# Designing a nanobody against ribosomal protein uL24

The target is large ribosomal subunit protein uL24 from Leptospiraceae.

Target sequence: MAQMEYSKYRRTRLKVGDEVIVVAGKEKGKRGQIMFIDKNKDRVVVQGINRQKRFQRPTQENPQGGVMEVEGTIHISNVMFYDAKSKSGMRVGYRVNPDGSKIRVGRKAGEEKELKEKAEK

Starting nanobody, numbered sequentially along the chain: QVQLVESGGGLVRPGGSLRLSCAASGSDTIFNLMGWYRQAPGKQRELVARITSAGGAEYADSVKGRFTISRDNAKNAVYLQMNSLKPEDTAVYYCNAVDYARGALQYWGQGTQVTVSS

Modelled complex:
Amino acid sequence: MAQMEYSKYRRTRLKVGDEVIVVAGKEKGKRGQIMFIDKNKDRVVVQGINRQKRFQRPTQENPQGGVMEVEGTIHISNVMFYDAKSKSGMRVGYRVNPDGSKIRVGRKAGEEKELKEKAEK
Amino acid sequence: QVQLVESGGGLVRPGGSLRLSCAASGSDTIFNLMGWYRQAPGKQRELVARITSAGGAEYADSVKGRFTISRDNAKNAVYLQMNSLKPEDTAVYYCNAVDYARGALQYWGQGTQVTVSS
Repeated sequence: MAQMEYSKYRRTRLKVGDEVIVVAGKEKGKRGQIMFIDKNKDRVVVQGINRQKRFQRPTQENPQGGVMEVEGTIHISNVMFYDAKSKSGMRVGYRVNPDGSKIRVGRKAGEEKELKEKAEK
Repeated sequence: QVQLVESGGGLVRPGGSLRLSCAASGSDTIFNLMGWYRQAPGKQRELVARITSAGGAEYADSVKGRFTISRDNAKNAVYLQMNSLKPEDTAVYYCNAVDYARGALQYWGQGTQVTVSS
């Protein structure tokens, strides 16, 4: 059995710094840059999304306990790469050029768009 | 052991400028998020500006257009250029860094005093 292979998000093509749009849940329609990807848990952290208050132990300098807002994680299936020109989400993949190099591409409804700055082998 | 050290605070007249710097030591980690918070006497600590490792910046409404956050990932440092300073900006400014690979662990500096007064 290929239990180590059953996660469809194990090899996500999203990268830290990509602009993404939330496509499901309470944050649907919001956008932000990915700050962190946890591939083991299939979760991401997106700037401005799922902000949570974190309680910290009170000190004499901060007797209210330092309640701070930081972004929590969301499941990677709830986001897609966001293309500002089309104002829509795209799936990220690769195209192999004739010289063997790989270029990241966005795909939507059978159309393909090059994502030059985010390409990787 | 990670340490954040702020510098650049001081006394300045209204309309003046200051540049805050914060360097992290004790880690080669490029933090997912670095930023500046401030706390005035009798008030809660509030966000001033945050910047991601990819350069995405966010500002409190009260400082937009006057403050600019930047970072240098190679030096593990974050900066805050403060222009057009007002008496309301008087506070202790704290550097903050967040490491999401370690459960969103937050690190804080000791703070640097900024005083805007005639």

All structures and outcomes here are computed predictions, not laboratory measurements.

## CDR2 and CDR3 near target Glu71 and Arg54

Q: In round 1, could R50A with A104Y weaken the interaction with the target?

A: Yes, the pair is predicted to weaken it. Binder Arg50 in CDR2 forms a salt bridge with target Glu71, which alanine cannot make. The new Tyr104 rests against target Arg54 and Thr73, but binder Gly103 loses its backbone hydrogen bond to that arginine, and binder Tyr100 stops packing against target Glu71. Either change could be responsible. The starting design remains the baseline.

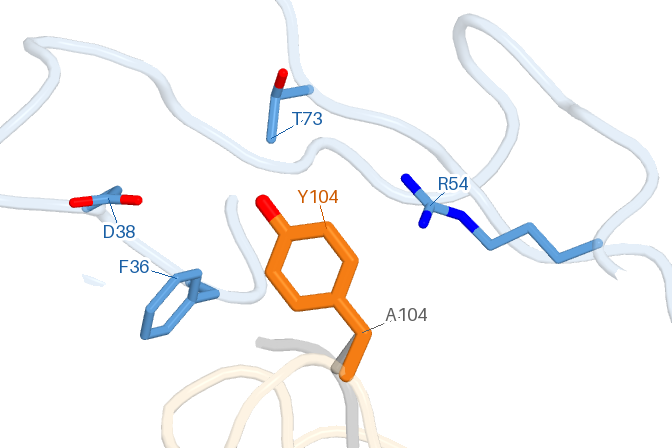
A104Y is shown near target Phe36, Arg54 and Thr73, with the old side chain gray, the new one orange and target residues blue. In every panel, a dashed line is a polar contact in that particular model; some don't hold up in repeat predictions, and the text doesn't count them.

Q: In round 2, is G103K an improvement or a regression?

A: Neither; predicted binding is on par. Lys103 only grazes target Arg54 and lacks glycine's backbone hydrogen bond to it. Binder Gln106 gains packing against target Met68, which may compensate. The baseline keeps glycine.

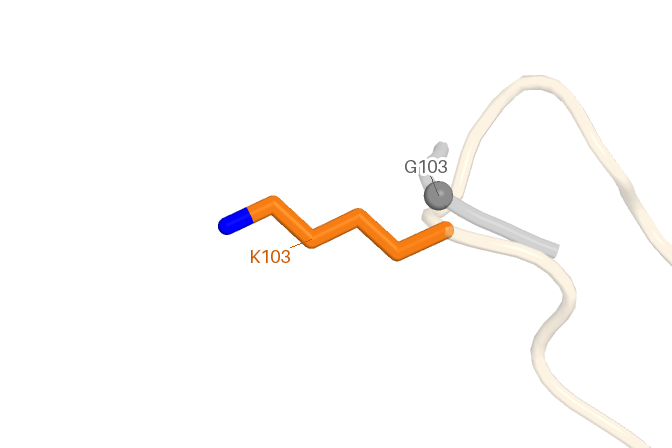
G103K is shown with no target residue close enough to draw.

Q: In round 3, does Q106W give the target a stronger partner?

A: Yes, a stronger one is predicted. Binder Gln106 in CDR3 hardly reaches the target. Trp106 lies against target Arg54, Phe55, Gln56, Val67, Met68 and Val70, and its backbone hydrogen-bonds to target Gln56 and Asn62. Binder Asn96, Tyr100 and Tyr107 gain contacts too. The broad indole ring probably covers nonpolar surface that glutamine leaves exposed. Q106W joins the baseline.

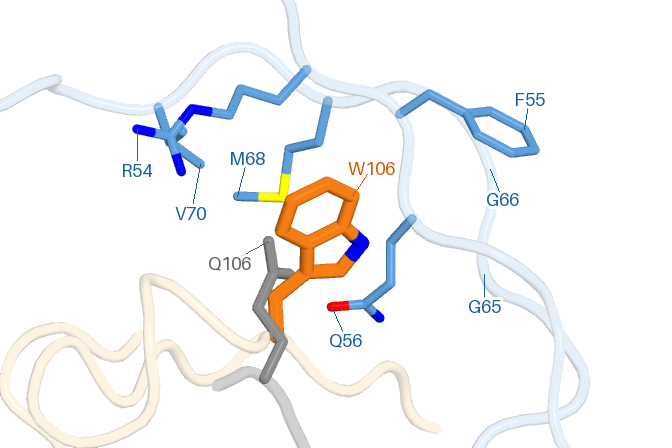
Q106W is shown among target Arg54, Phe55, Gln56, Met68 and Val70.

Q: In round 4, what is the expected effect of S53L with W106F?

A: Binding is expected to stay about the same. Phe106 keeps both backbone hydrogen bonds and sits against target Gln56, Gly66 and Met68, suggesting that a smaller nonpolar aromatic ring can serve here. Binder Ser53 only brushes target Val16, and leucine finds no lasting contact. Neither change is kept.

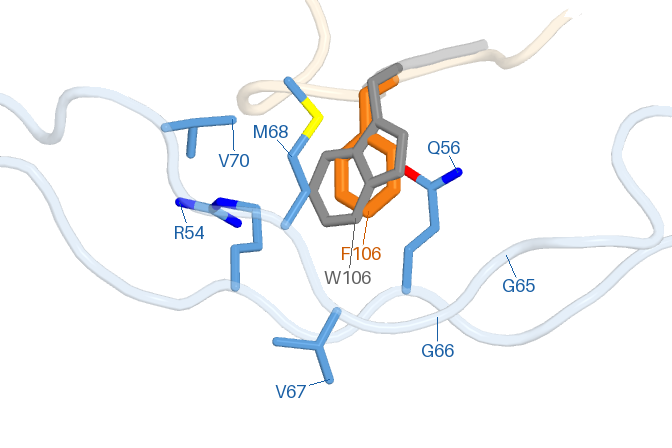
W106F is shown beside target Gln56, Gly66, Met68 and Val70.

Q: In round 5, do Y100R, L105I and Y107G together hurt or help?

A: They hurt predicted binding greatly. The variant cannot be placed reliably on the target, so its contacts are unknown. In the baseline, Tyr100 nestles against target Met35, Phe36 and Val45 and hydrogen-bonds to target Glu71. Charged arginine may suit that largely nonpolar patch poorly. However, binder Tyr107 also gives up the ring that meets target Asn62, and no change is isolated. The baseline stands.

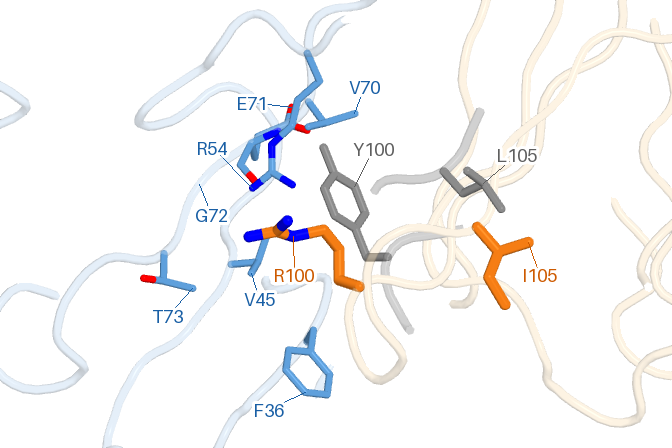
Y100R and L105I are shown with target Phe36, Val45, Arg54 and Glu71.

Q: In round 6, would T52N with L105I compromise the binder's hold?

A: Unlikely; the hold is predicted to tighten. Like threonine, Asn52 hydrogen-bonds to target Gln33 and packs against target Met35 and Gln47, but it adds a hydrogen bond to that Gln47. Binder residue 105 only skims target Gln56 either way. An amide, able to both donate and accept hydrogen bonds, is thus the likelier source of the gain, though it is not tested alone. Both changes carry forward.

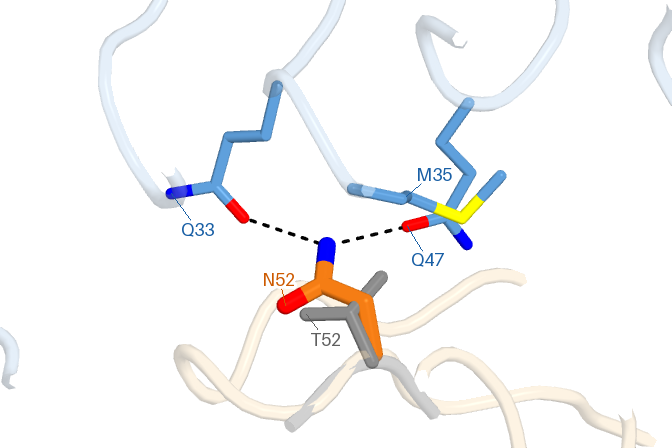
T52N is shown with target Gln33, Met35 and Gln47.

Q: In round 7, could W106H weaken the interaction?

A: Yes, and the predicted loss is large. His106 still meets target Met68 and Val70, but loses the packing against target Arg54, Phe55 and Gln56 and both backbone hydrogen bonds. Since phenylalanine is tolerated, histidine's ring may be too small or too polar. The baseline keeps Trp106.

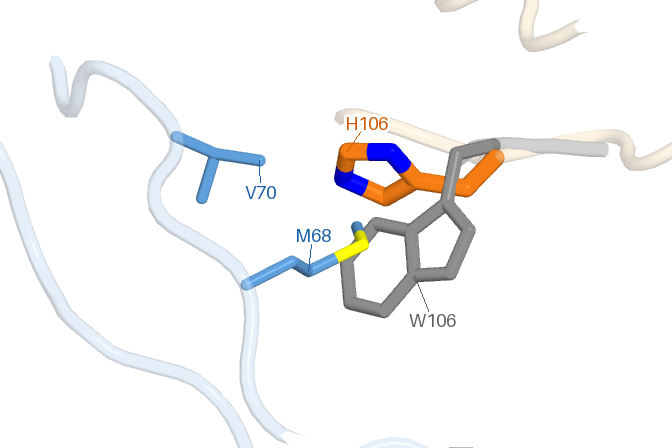
W106H is shown near target Met68 and Val70, with the old binder laid onto the new pose.

## The loops around target Gln33, Met35 and Gln47

Q: In round 8, is G55S an improvement or a regression?

A: Neither; the modelled binding is comparable. Binder Gly55 is only marginally in contact with target Gln33. Serine adds a faint touch on target Lys121, but its hydroxyl finds no hydrogen-bond partner on the target. Glycine stays.

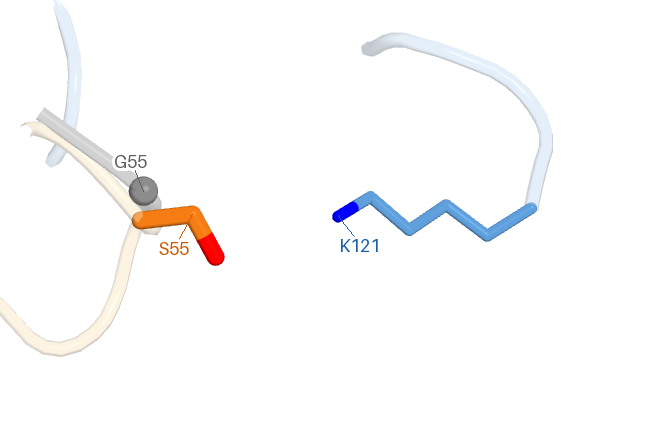
G55S is shown near target Lys121.

Q: In round 9, does L33I give the target a stronger partner?

A: No, an equivalent one is predicted. In CDR1, both leucine and isoleucine offer a hydrophobic surface to target Met35. Ile33 also reaches target Gln47, and binder Glu58 and Trp108 gain hydrogen bonds, yet these additions bring no clear benefit. The baseline keeps Leu33.

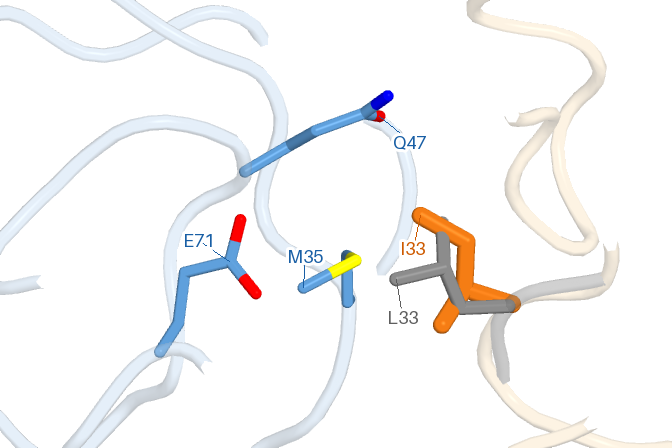
L33I is shown with target Met35, Gln47 and Glu71.

Q: In round 10, what is the expected effect of R50Q with N52R?

A: The pair is expected to diminish binding. Neutral Gln50 cannot keep the salt bridge to target Glu71, and the bridge from binder Glu58 to target Arg51 disappears too. Arg52 still hydrogen-bonds to target Gln33, but no longer to target Gln47. These losses seem to outweigh any relief from removing binder Arg50's positive charge beside target Arg51. Neither change is kept.

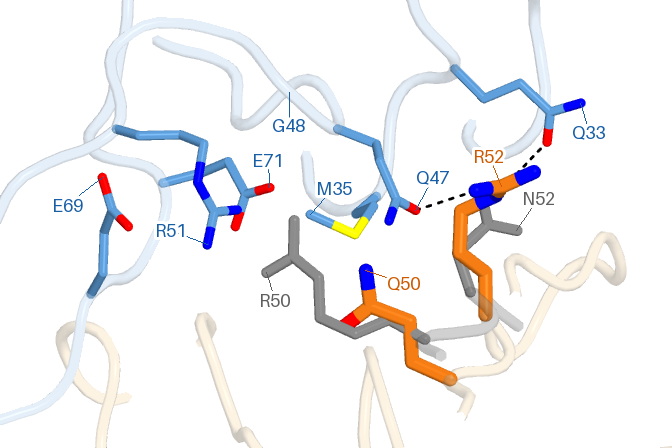
N52R and R50Q are shown with target Gln33, Gln47, Arg51 and Glu71.

Q: In round 11, do R50Y, N52A and G56M hurt or help?

A: They hurt, according to the prediction. Tyr50 offers target Glu71 a hydrogen bond in place of a salt bridge, and binder Glu58 again loses its bridge. Ala52 touches target Met35 but forfeits both of asparagine's hydrogen bonds. Met56 adds packing against target Gln33 and Gln47, apparently too little to replace the polar network. The baseline is unchanged.

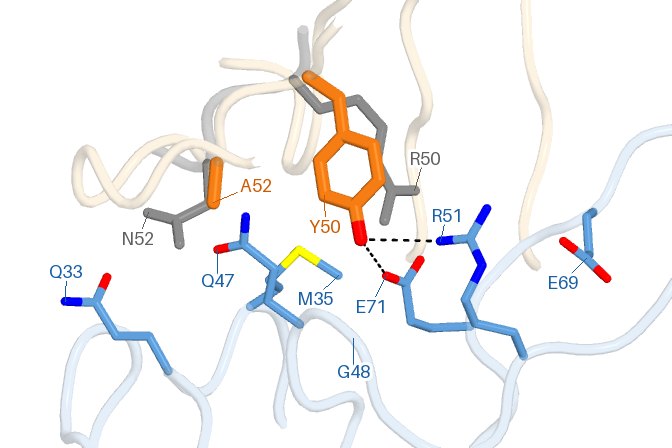
R50Y and N52A are shown with target Met35, Gln47, Arg51 and Glu71.

Q: In round 12, would A54Y, G56T and A101S compromise the binder's hold?

A: Unlikely; the computed hold tightens. Where binder Ala54 scarcely reaches the target, Tyr54 fits against target Val16, Gly17, Gln33 and Lys118 through Glu120, and hydrogen-bonds to the backbone of that valine. Thr56 hydrogen-bonds to target Gln33 and, through its backbone, to target Gln47. Binder Ser53 gains bonds to target Glu120 and Lys121, while Ser101 meets target Phe36 as alanine does. The wider CDR2 footprint plausibly explains the gain, though no single change can be credited. All three enter the baseline.

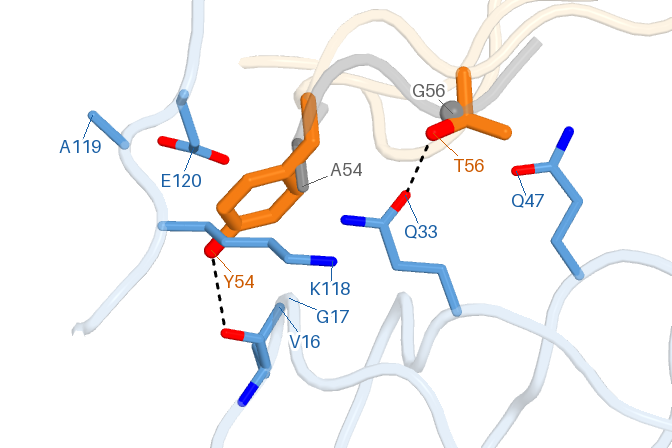
A54Y and G56T are shown with target Val16, Gln33, Gln47 and Lys118 through Glu120.

Q: In round 13, could N52W, Y54T and E58A weaken the interaction?

A: Yes, a weaker interaction is predicted. Trp52 packs more widely but lacks asparagine's hydrogen bonds, short Thr54 gives up nearly all of tyrosine's contacts, and Ala58 cannot pair with target Arg51. Binder Asn32 and Leu33 also lose their contacts with target Met35. With so many losses, the cause cannot be assigned to one change. None is kept.

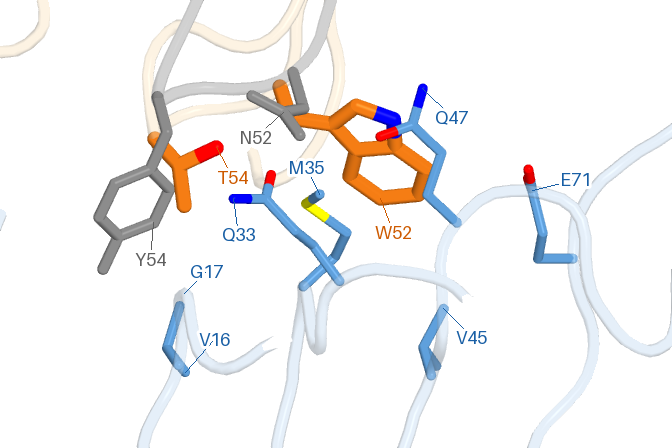
Y54T and N52W are shown with target Val16, Met35, Val45 and Gln47.

Q: In round 14, is E58Q with S101Y an improvement or a regression?

A: A regression in predicted binding. The binder adopts a different pose, with Gln58 beside target Val67 and Met68 and the salt bridge to target Arg51 gone. Tyr101 reaches target Met35, Phe36 and Val45, the patch that binder Tyr100 occupies in the baseline. Either the lost charge or the added bulk might drive the shift. The baseline stands.

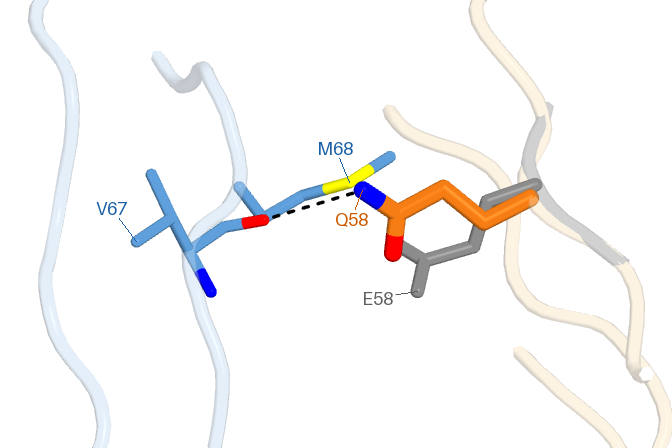
E58Q is shown near target Val67 and Met68, with the old binder laid onto the new pose.

Q: In round 15, do G55N, T56D and S101T give the target a stronger partner?

A: No, a weaker one is predicted. Asp56 leans on target Gln33 but loses both hydrogen bonds made by Thr56, perhaps partly because a carboxylate cannot donate one as a hydroxyl can. Binder Ser53 also loses its backbone bond to target Lys121. Asn55 and Thr101 keep much the same contacts as before. All three changes are dropped.

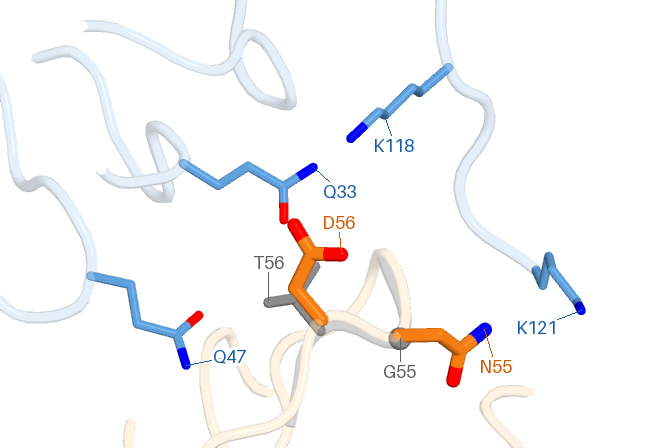
T56D and G55N are shown with target Gln33, Gln47, Lys118 and Lys121.

Q: In round 16, what is the expected effect of R50Y with Y54D?

A: Binding is expected to fall sharply. The pose changes, and Tyr50 has no stable partner in place of target Glu71. Asp54 leaves the patch around target Val16 and forms a salt bridge with target Arg51. That new charge pair appears to be a poor trade for two established sites. Neither change carries forward.

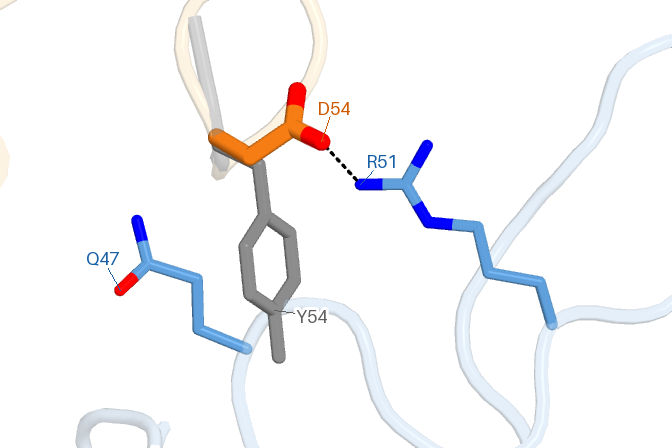
Y54D is shown near target Gln47 and Arg51, with the old binder laid onto the new pose.

## CDR3 and CDR1 near target Met68 and Met35

Q: In round 17, does W106L hurt or help?

A: It hurts predicted binding. Leu106 only brushes target Arg54 and Gln56, losing tryptophan's broad packing and backbone hydrogen bonds. Binder Trp108 and Gly109 also lose contacts with target Gln64. Hydrophobicity alone seems insufficient, since only the larger aromatic rings do well here. Trp106 stays.

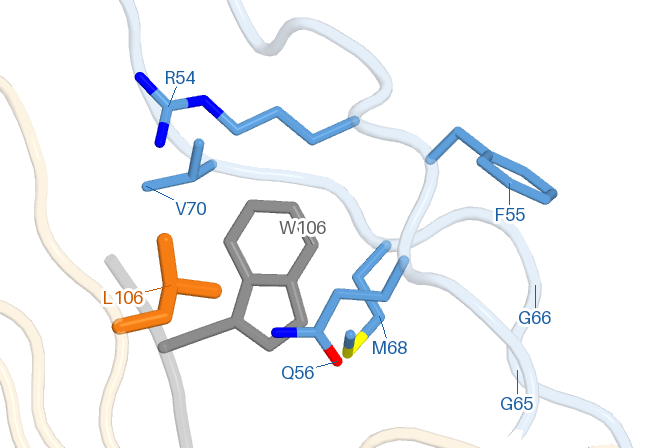
W106L is shown among target Arg54, Phe55, Gln56, Met68 and Val70.

Q: In round 18, would N32R with Y107K compromise the binder's hold?

A: Yes, the hold is predicted to loosen. Arg32 keeps asparagine's hydrogen bond to the backbone of target Met35 and adds a salt bridge to target Glu120. Lys107 packs against target Asn62, which tyrosine only grazes, and bonds to the backbone of target Glu61. These local gains do not explain the result. The cost may lie elsewhere, as binder Thr56 and Tyr100 each lose a hydrogen bond, to target Gln47 and Glu71 respectively. Neither change is kept.

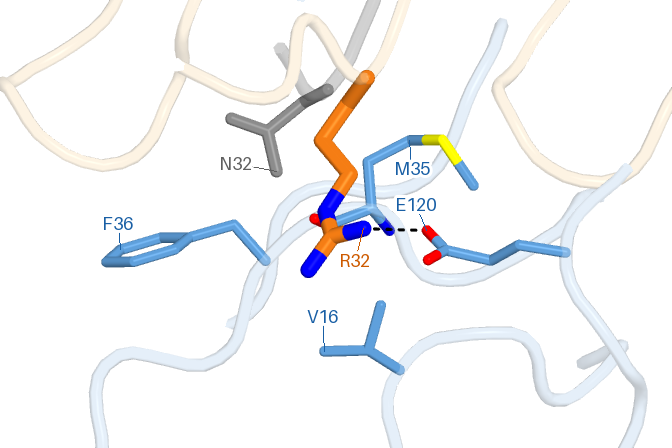
N32R is shown with target Val16, Met35, Phe36 and Glu120.

## The whole interface

The best design is the baseline from round 12, carrying T52N, A54Y, G56T, A101S, L105I and Q106W. It is predicted to bind far better than the start, with a confidently modelled interface.

Final sequence: QVQLVESGGGLVRPGGSLRLSCAASGSDTIFNLMGWYRQAPGKQRELVARINSYGTAEYADSVKGRFTISRDNAKNAVYLQMNSLKPEDTAVYYCNAVDYSRGAIWYWGQGTQVTVSS

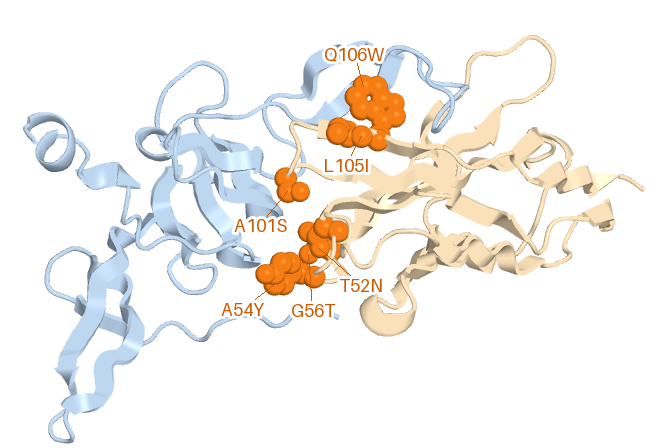
The final complex is shown with the target pale blue, the binder pale orange and side chains that differ from the start as orange spheres.

In CDR3, the predictions favor a large, mostly nonpolar aromatic residue at binder position 106, facing target Gln56 and Met68. Single changes support tryptophan, and phenylalanine appears comparable. The better designs also retain Tyr100 against target Met35, Phe36, Val45 and Glu71, with a small neighbor at binder position 101.

In CDR2, where the evidence comes from combined changes, the predictions favor Tyr54 between target Val16 and the target's C-terminal tail. They also favor compact, neutral hydrogen-bonding side chains, Asn52 and Thr56, opposite target Gln33 and Gln47. Binder Arg50 and Glu58 supply complementary charges to target Glu71 and Arg51.

Conservative changes at binder positions 33 and 55 make little predicted difference. The predictions argue against histidine or leucine at binder position 106, aspartate at 54 or 56, removing either salt bridge, and adding new contacts at the expense of the hydrogen bonds to target Gln47 and Glu71.